# A minibinder at the surface of profilin

The target is profilin, an actin-binding protein: MLAEPRSGQQRVPQALRLPPPASPRQPEPSPWPQQQPREHPSSSAMAGWNAYIENLMADGMCQDAAIVGYKDSPSVWAAVPGKTFVNITPAEVGTLVGKDRSSFFVNGLTLGGQKCSVIRDSMMQEGDFTMDLRTKSSCGAPTFNITVTLTTKTLVLLMGKEGIHGGTINKKCHEMASHLRRSQY

The starting design is a 67-residue minibinder: NEIEEFIEELFDKHDFEEDDSNAKEYKLYKEDIKDYYKSDKEKFKSLEEAKRTLTIIVTGHVKFLRQ

Folding the sequences together gives this model.
């Protein structure tokens, strides 16, 4: 193995470091690209999706994350347990992927019952696919930025901790979604 | 520039300085708008479109916060 000159840019975004449960050496398959697309992932595929949640949460910047199937019968494929996104409903998914892209700027929306203000919507825009939100406070409680990113089969949702810049959350969410899109998800 | 100046004017014209909790949320929302606009400003087709869109977004947010 040579110290190749092209090793100068080997950075794998954190969203792309997706360890399988037993992450062997090269050249093992990634946890997701070898799986066939299905309407609902199997129990084994659901365990693999939890590894994606763990990857999203690993740097300590985020407090919640989810991967949600939005086609046919929407459902949460993986999420941080005991938090907000695990409770996302099919109606809430319908609002996120719906044709009406304007009413939620005036009325807000909910995610797992959490009221949110929509700040920016580029979810249907090629090359972006992101929607940025902020949670609504109910009594001066802290609020948090959320990014939702659309892939071929899923929504990737990410909620930052208090004080974490929304652009950081957007970039992180977008990078994971881009990885999934390249893997046909 | 003209869109960033409009964002400042738009927030200044709304009565955002109510109580402490609303003031914090308005400030954070203004910071969000400015930060995302900085990243997305070329997506507006014209200054007029940008002003209409930002007015709707900010007005909706103020209404939503007051609920």
């Amino acid at each position: 193995m040579l110290a190749e000159p092209r090793s100068g840019q080997q950075r794998v975004p954190q969203a792309l470091r997706l360890p399988p449960p037993a992450s062997p050496r090269q050249p093992e398959p990634s946890p997701w690209p070898q799986q066939q697309p299905r309407e609902h992932p199997s129990s084994s595929a659901m365990a693999g999706w939890n590894a994606y949640i763990e990857n999203l949460m690993a740097d300590g910047m985020c407090q919640d994350a989810a991967i949600v199937g939005y086609k046919d019968s929407p459902s949460v494929w993986a999420a941080v347990p005991g938090k907000t996104f695990v409770n996302i409903t099919p109606a809430e998914v319908g609002t996120l992927v719906g044709k009406d892209r304007s009413s939620f700027f005036v009325n807000g929306l909910t995610l797992g019952g959490q009221k949110c203000s929509v700040i920016r919507d580029s979810m249907m825009q090629e090359g972006d696919f992101t929607m940025d939100l902020r949670t609504k406070s109910s009594c001066g409680a802290p609020t948090f930025n959320i990014t939702v990113t659309l892939t071929t089969k899923t929504l990737v949702l990410l909620m930052g901790k208090e004080g974490i810049h929304g652009g950081t959350i957007n970039k992180k969410c977008h990078e994971m979604a881009s990885h999934l899109r390249r893997s046909q998800y | 520039n003209e869109i960033e100046e409009f964002i400042e004017e738009l927030f200044d014209k709304h009565d955002f300085e109510e109580d402490d909790s609303n003031a914090k949320e308005y400030k954070l929302y203004k910071e969000d708008i400015k930060d995302y606009y900085k990243s997305d400003k070329e997506k507006f087709k014209s200054l007029e479109e940008a002003k209409r869109t930002l007015t709707i977004i900010v007005t909706g947010h103020v209404k939503f916060l007051r609920q």

The site centres on profilin's strand residues, including Ser117, Ile119, Arg120, Asp132 and Arg134, flanked by Phe105 to Gly108 and by His165 to Asn170. The binder meets it with helices 2 and 3. Below, residues numbered above 100 are the target's, and the rest are the binder's unless stated otherwise.

All structures and changes in binding described here come from computation, and none has been measured. Each variant is built on the running best and compared with it.

## Helix 2 and the target's arginines

The first variant, D32S, is predicted to bind much worse. Asp32 on helix 2 rests against Ile119, forms a salt bridge with Arg134 and hydrogen-bonds to Asn145. Serine is shorter and uncharged, and with it the binder has no reliable modelled placement. The charge pair may help anchor the helix.

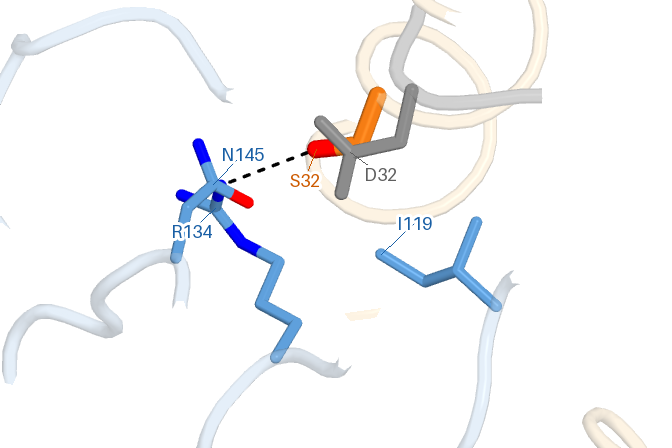
D32S near target Ile119, Arg134 and Asn145, with the old side chain gray, the new one orange and target residues blue. The close-ups each come from a single predicted structure, whose polar contacts are dashed; the text follows the consensus of the predictions, so the two can differ.

Together, Y36I and D40E are expected to reduce affinity. Tyr36 spans Ile119, Arg120, Asp132 and Gly166, hydrogen-bonding to the glycine's backbone, whereas isoleucine reaches only the first two. Glu40 keeps the aspartate's salt bridge with Arg120. Lost coverage at position 36 is a plausible cause, though the replacements are not separated.

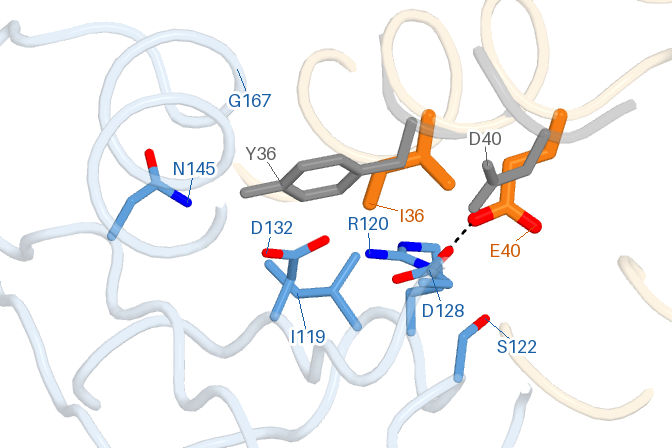
Y36I and D40E, with target residues including Ile119, Arg120, Asp128 and Asp132.

K43L is expected to be a weaker binder. Lys43, further along helix 2, pairs with Asp128 but also lies near the like-charged Arg120. Leucine removes both interactions and only grazes Ser122, suggesting that the salt bridge is worth more than the repulsion costs.

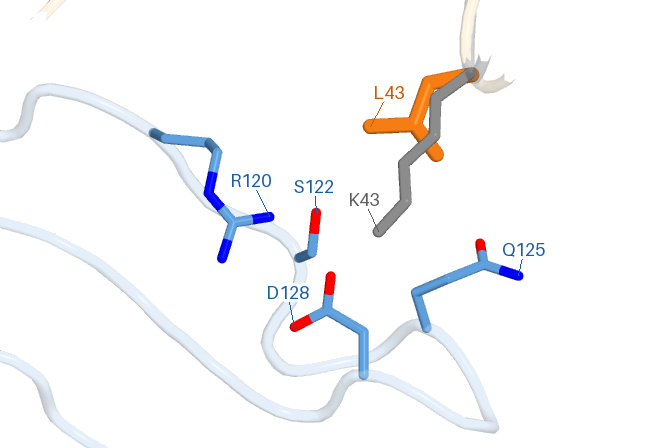
K43L beside target Arg120, Ser122 and Asp128.

## Aromatic positions on both helices

With F64W, the design is predicted to bind far worse. Phe64 on helix 3 lies against Asn107, Gly108, Cys116, Ser117 and Lys136. Tryptophan keeps most of these, trading Ser117 for Lys115. That exchange hardly explains so large a loss, although the bigger ring may fit awkwardly.

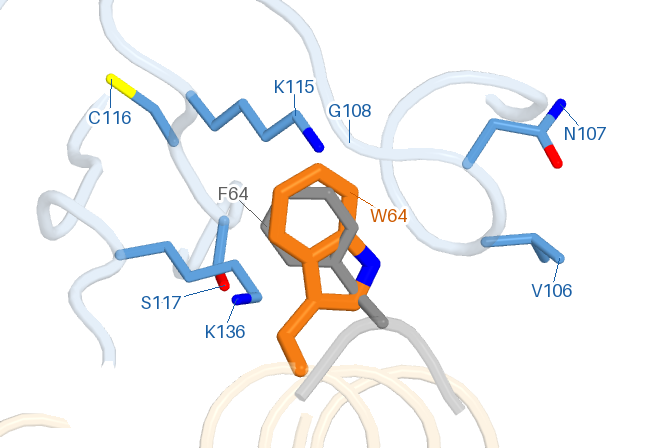
F64W among target Asn107, Gly108, Lys115, Ser117 and Lys136.

Y29F is expected to enhance affinity, and becomes the running best. Either ring on helix 2 sits against Ile119, so removing the hydroxyl may suit this nonpolar neighbour. Elsewhere, Glu25 gains a salt bridge with Lys136 and leaves Thr143, Lys63 meets Val106, and His61 loses its hydrogen bond to Ser117. These shifts may also matter.

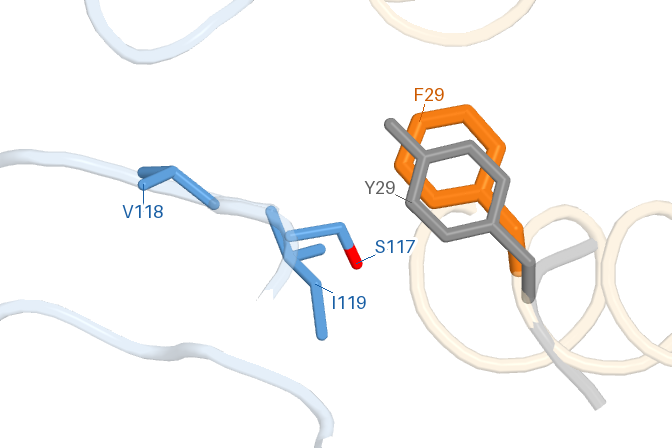
Y29F next to target Ser117, Val118 and Ile119.

Combining H14Y with H61F leaves predicted binding about the same. Loop position 14 makes no lasting target contact with either side chain. On helix 3, Phe61 settles against Ser117, which His61 only brushes. Tyr37 gains contacts with Ile119 and Arg120, but the Glu25–Lys136 salt bridge disappears, so gains and losses may cancel. Neither replacement is kept.

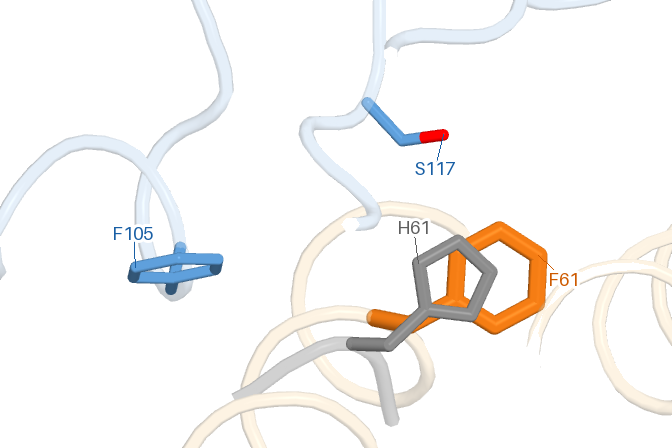
H61F near target Phe105 and Ser117.

## Around Arg134 and the edges of the site

L28H is expected to be a much weaker binder. Leu28 on helix 2 leans on Arg134; histidine does too, and adds a hydrogen bond to Thr143. Meanwhile, Glu25 stops packing against Lys136, and Gln67 loses its hydrogen bond to the Val106 backbone. The local contacts do not explain the drop, and a new hydrogen bond evidently guarantees nothing.

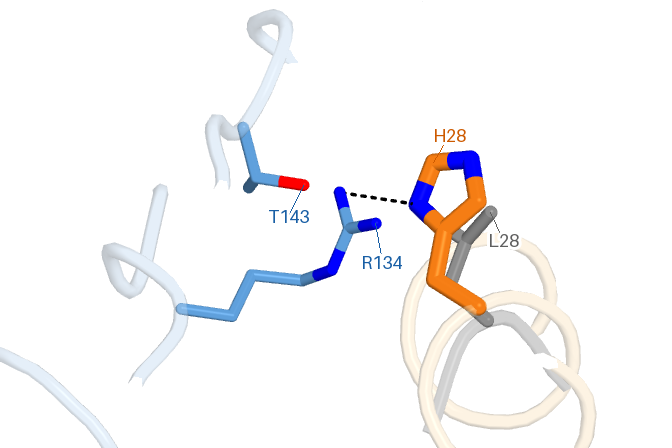
L28H beside target Arg134 and Thr143.

The pair L28M and D40E is predicted to bind far worse. Leu28 and Asp40 contact Arg134 and Arg120 respectively, but the variant cannot be placed confidently, so its contacts are unknown. Both replacements lengthen a side chain, and either could be responsible.

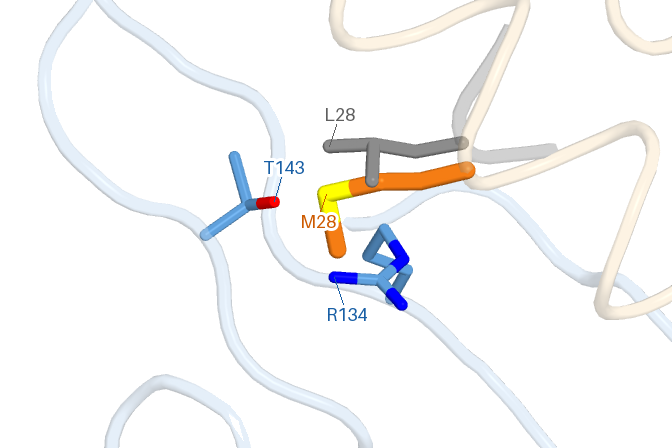
L28M near target Arg134 and Thr143, with the variant laid onto the earlier design's pose.

D35K with K63V is expected to reduce affinity sharply. Asp35 on helix 2 touches and hydrogen-bonds to His165, while lysine, with the opposite charge, finds no stable partner. On helix 3, Lys63's contact with Val106 gives way to valine's faint contact with Ser117 and Val118. The whole binder sits differently, which makes the cause hard to assign.

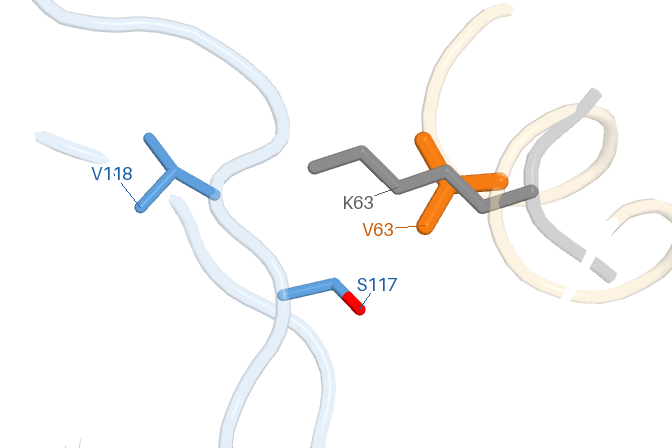
K63V near target Ser117 and Val118, with the old binder laid onto the new pose.

## Helix 3 beside Phe105 and Ser117

I57Q is predicted to bind better, and joins Y29F in the running best. Like isoleucine, glutamine lies against Phe105, but it also reaches Arg120. Its longer, polar-tipped side chain may suit this border between an aromatic and a charged residue. Ile56 now meets Phe105 and Tyr36 meets Gly167, although Glu25 loses a hydrogen bond to the Ser137 backbone and Phe64 leaves Cys116.

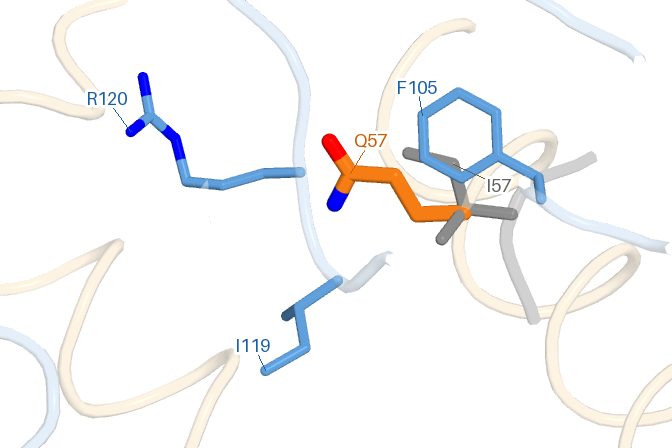
I57Q with target Phe105, Ile119 and Arg120.

H61F alone is expected to leave affinity essentially unchanged. Phenylalanine again makes fuller contact with Ser117 than histidine does, and Leu28 and Gln57 gain contacts with Arg134 and Ile119. The position seems to accept either ring, and His61 stays.

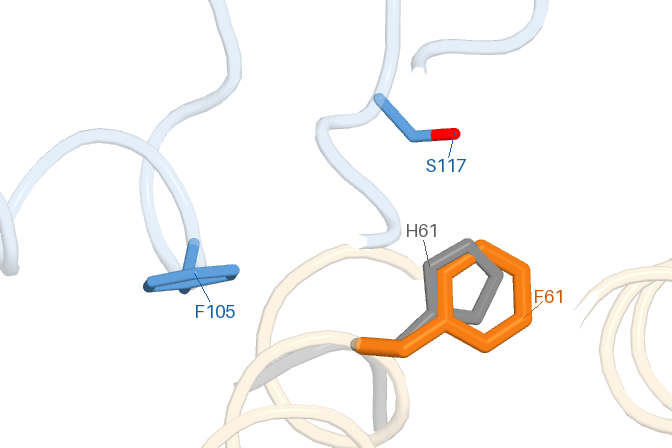
H61F beside target Phe105 and Ser117.

## The face of helix 2, from Arg134 to Asn170

Y36T is predicted to bind much worse. Tyr36 now covers Ile119, Arg120, Asp132, Gly166 and Gly167, and hydrogen-bonds to Asp132. Threonine retains only Arg120, while neighbouring Asp32 and Asp35 lose hydrogen bonds to Asn145 and the Gly166 backbone. A small side chain probably leaves this broad patch unfilled.

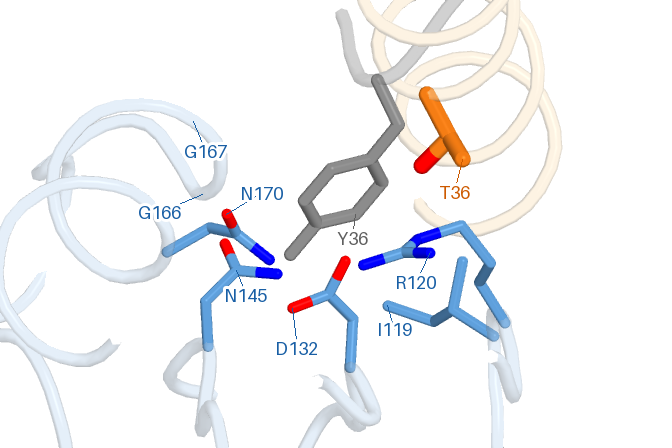
Y36T facing target Ile119, Arg120, Asp132, Gly166 and Gly167.

For Y36F with K63Q, predicted binding holds about level. Phenylalanine gives up the hydrogen bond but covers the same patch and adds Asn170, while Gln63 touches Val106 as lysine does. Unless the replacements offset each other, the ring at position 36 matters more than its hydroxyl. The running best is unchanged.

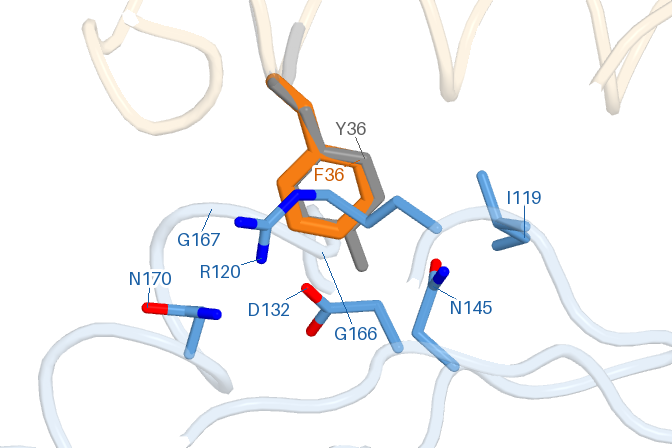
Y36F with target Ile119, Arg120, Asp132, Gly166, Gly167 and Asn170.

L28Q plus S39I is expected to be a stronger binder, and both are carried forward. Gln28 lies against Arg134, which Leu28 only skims in the preceding design. Ile39 extends helix 2's footprint to Asn170, where serine has no lasting contact. Asp40 gains packing against Arg120, though the Asp32–Asn145, Tyr36–Gly167 and Gln57–Arg120 contacts are lost. Either replacement, or both, could supply the benefit.

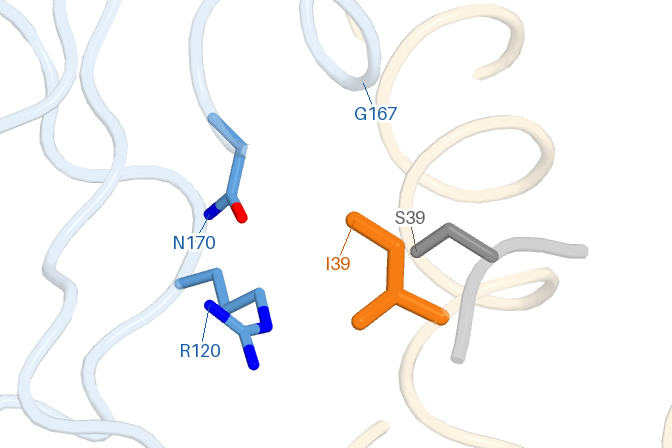
S39I near target Arg120, Gly167 and Asn170.

D32A is expected to reduce affinity greatly. Alanine cannot form Asp32's salt bridge with Arg134 and scarcely reaches Ile119. Gln28 gains a hydrogen bond to Thr143, but Tyr36 loses one to Asn145 and Ile56 leaves Phe105. Taken with D32S, this suggests that the position needs the carboxylate.

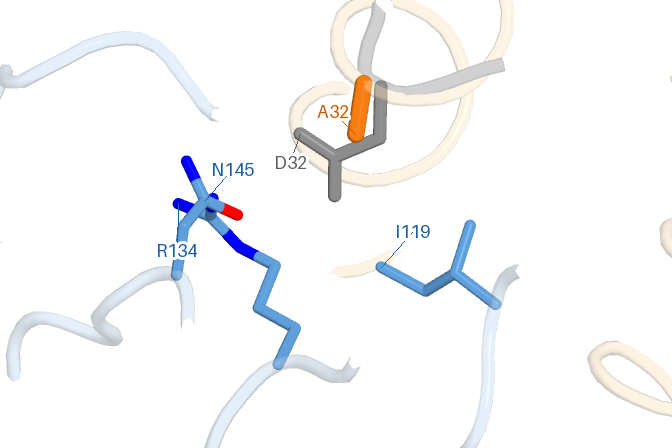
D32A beside target Ile119, Arg134 and Asn145.

With D35Y and Q67L, the design is predicted to bind far worse. Asp35 here hydrogen-bonds to the backbone of Gly166 and Gly167, an arrangement typical of a carboxylate at the start of a helix. Tyrosine merely rests against His165 and Gly167. At the binder's C-terminus, leucine loses Gln67's hydrogen bond to the Val106 backbone, and Ile33 also parts from Ile119. Either loss of backbone bonding could contribute.

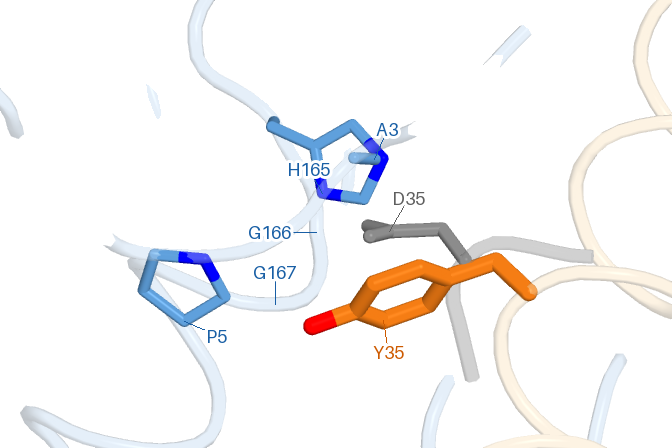
D35Y near target His165, Gly166 and Gly167.

Y36R with F64S is expected to be a far weaker binder. This removes two rings with broad contacts, one over Ile119 and Asp132, the other between Val106 and Lys136, and no dependable complex emerges. Arginine might clash electrostatically with Arg120, and serine offers little surface, but their effects cannot be separated.

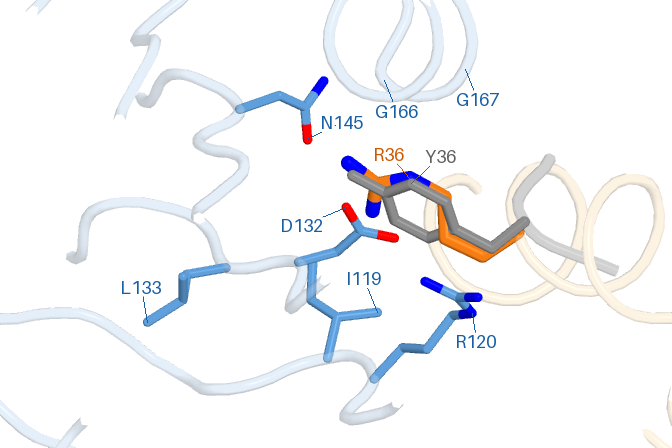
Y36R with target Ile119, Arg120, Asp132 and Asn145.

Y36L is predicted to bind worse. Leucine keeps Ile119, Asp132 and Gly166, but loses tyrosine's contact with Arg120 and its hydrogen bond to Asn145. Hydrophobic bulk appears to substitute only partly for a flat ring, and Tyr36 stays.

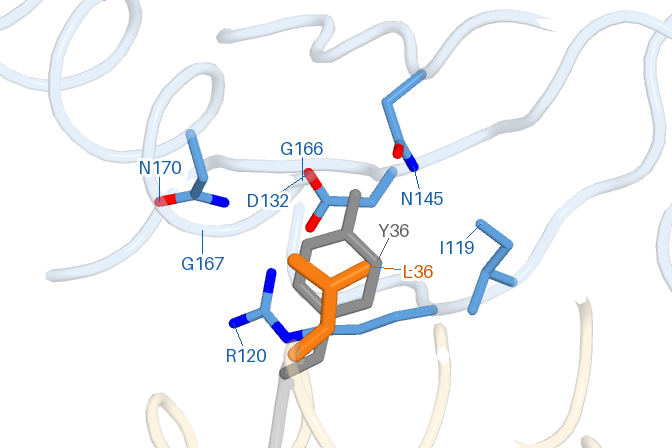
Y36L among target Ile119, Arg120, Asp132, Asn145 and Gly166.

## The whole interface

The best design carries L28Q, Y29F, S39I and I57Q, and is predicted to bind far better than the start, with a confidently modelled interface: NEIEEFIEELFDKHDFEEDDSNAKEYKQFKEDIKDYYKIDKEKFKSLEEAKRTLTIQVTGHVKFLRQ

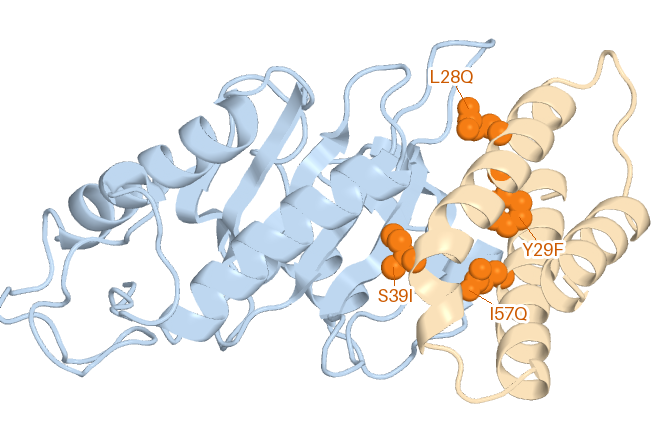
The final complex, with the target pale blue, the binder pale orange and side chains that differ from the start as orange spheres.

The predictions favor a binder that holds Asp32 against Arg134 and spreads an aromatic ring at position 36 over Ile119, Arg120, Asp132 and Gly166. They prefer phenylalanine at 29 beside Ile119 and at 64 near Gly108, glutamine at 57 beside Phe105, and Lys43 paired with Asp128. Gln28 and Ile39 are supported as a pair. Asp35 and Gln67, which bond to target backbone, look worth keeping, though each changes only in combination. Position 61 accepts histidine or phenylalanine.

The modelled outcomes argue against small neutral residues at 32, non-aromatic residues at 36, histidine at 28, leucine at 43 and tryptophan at 64. Both variants containing Glu40 also fare worse, so aspartate is the safer choice opposite Arg120.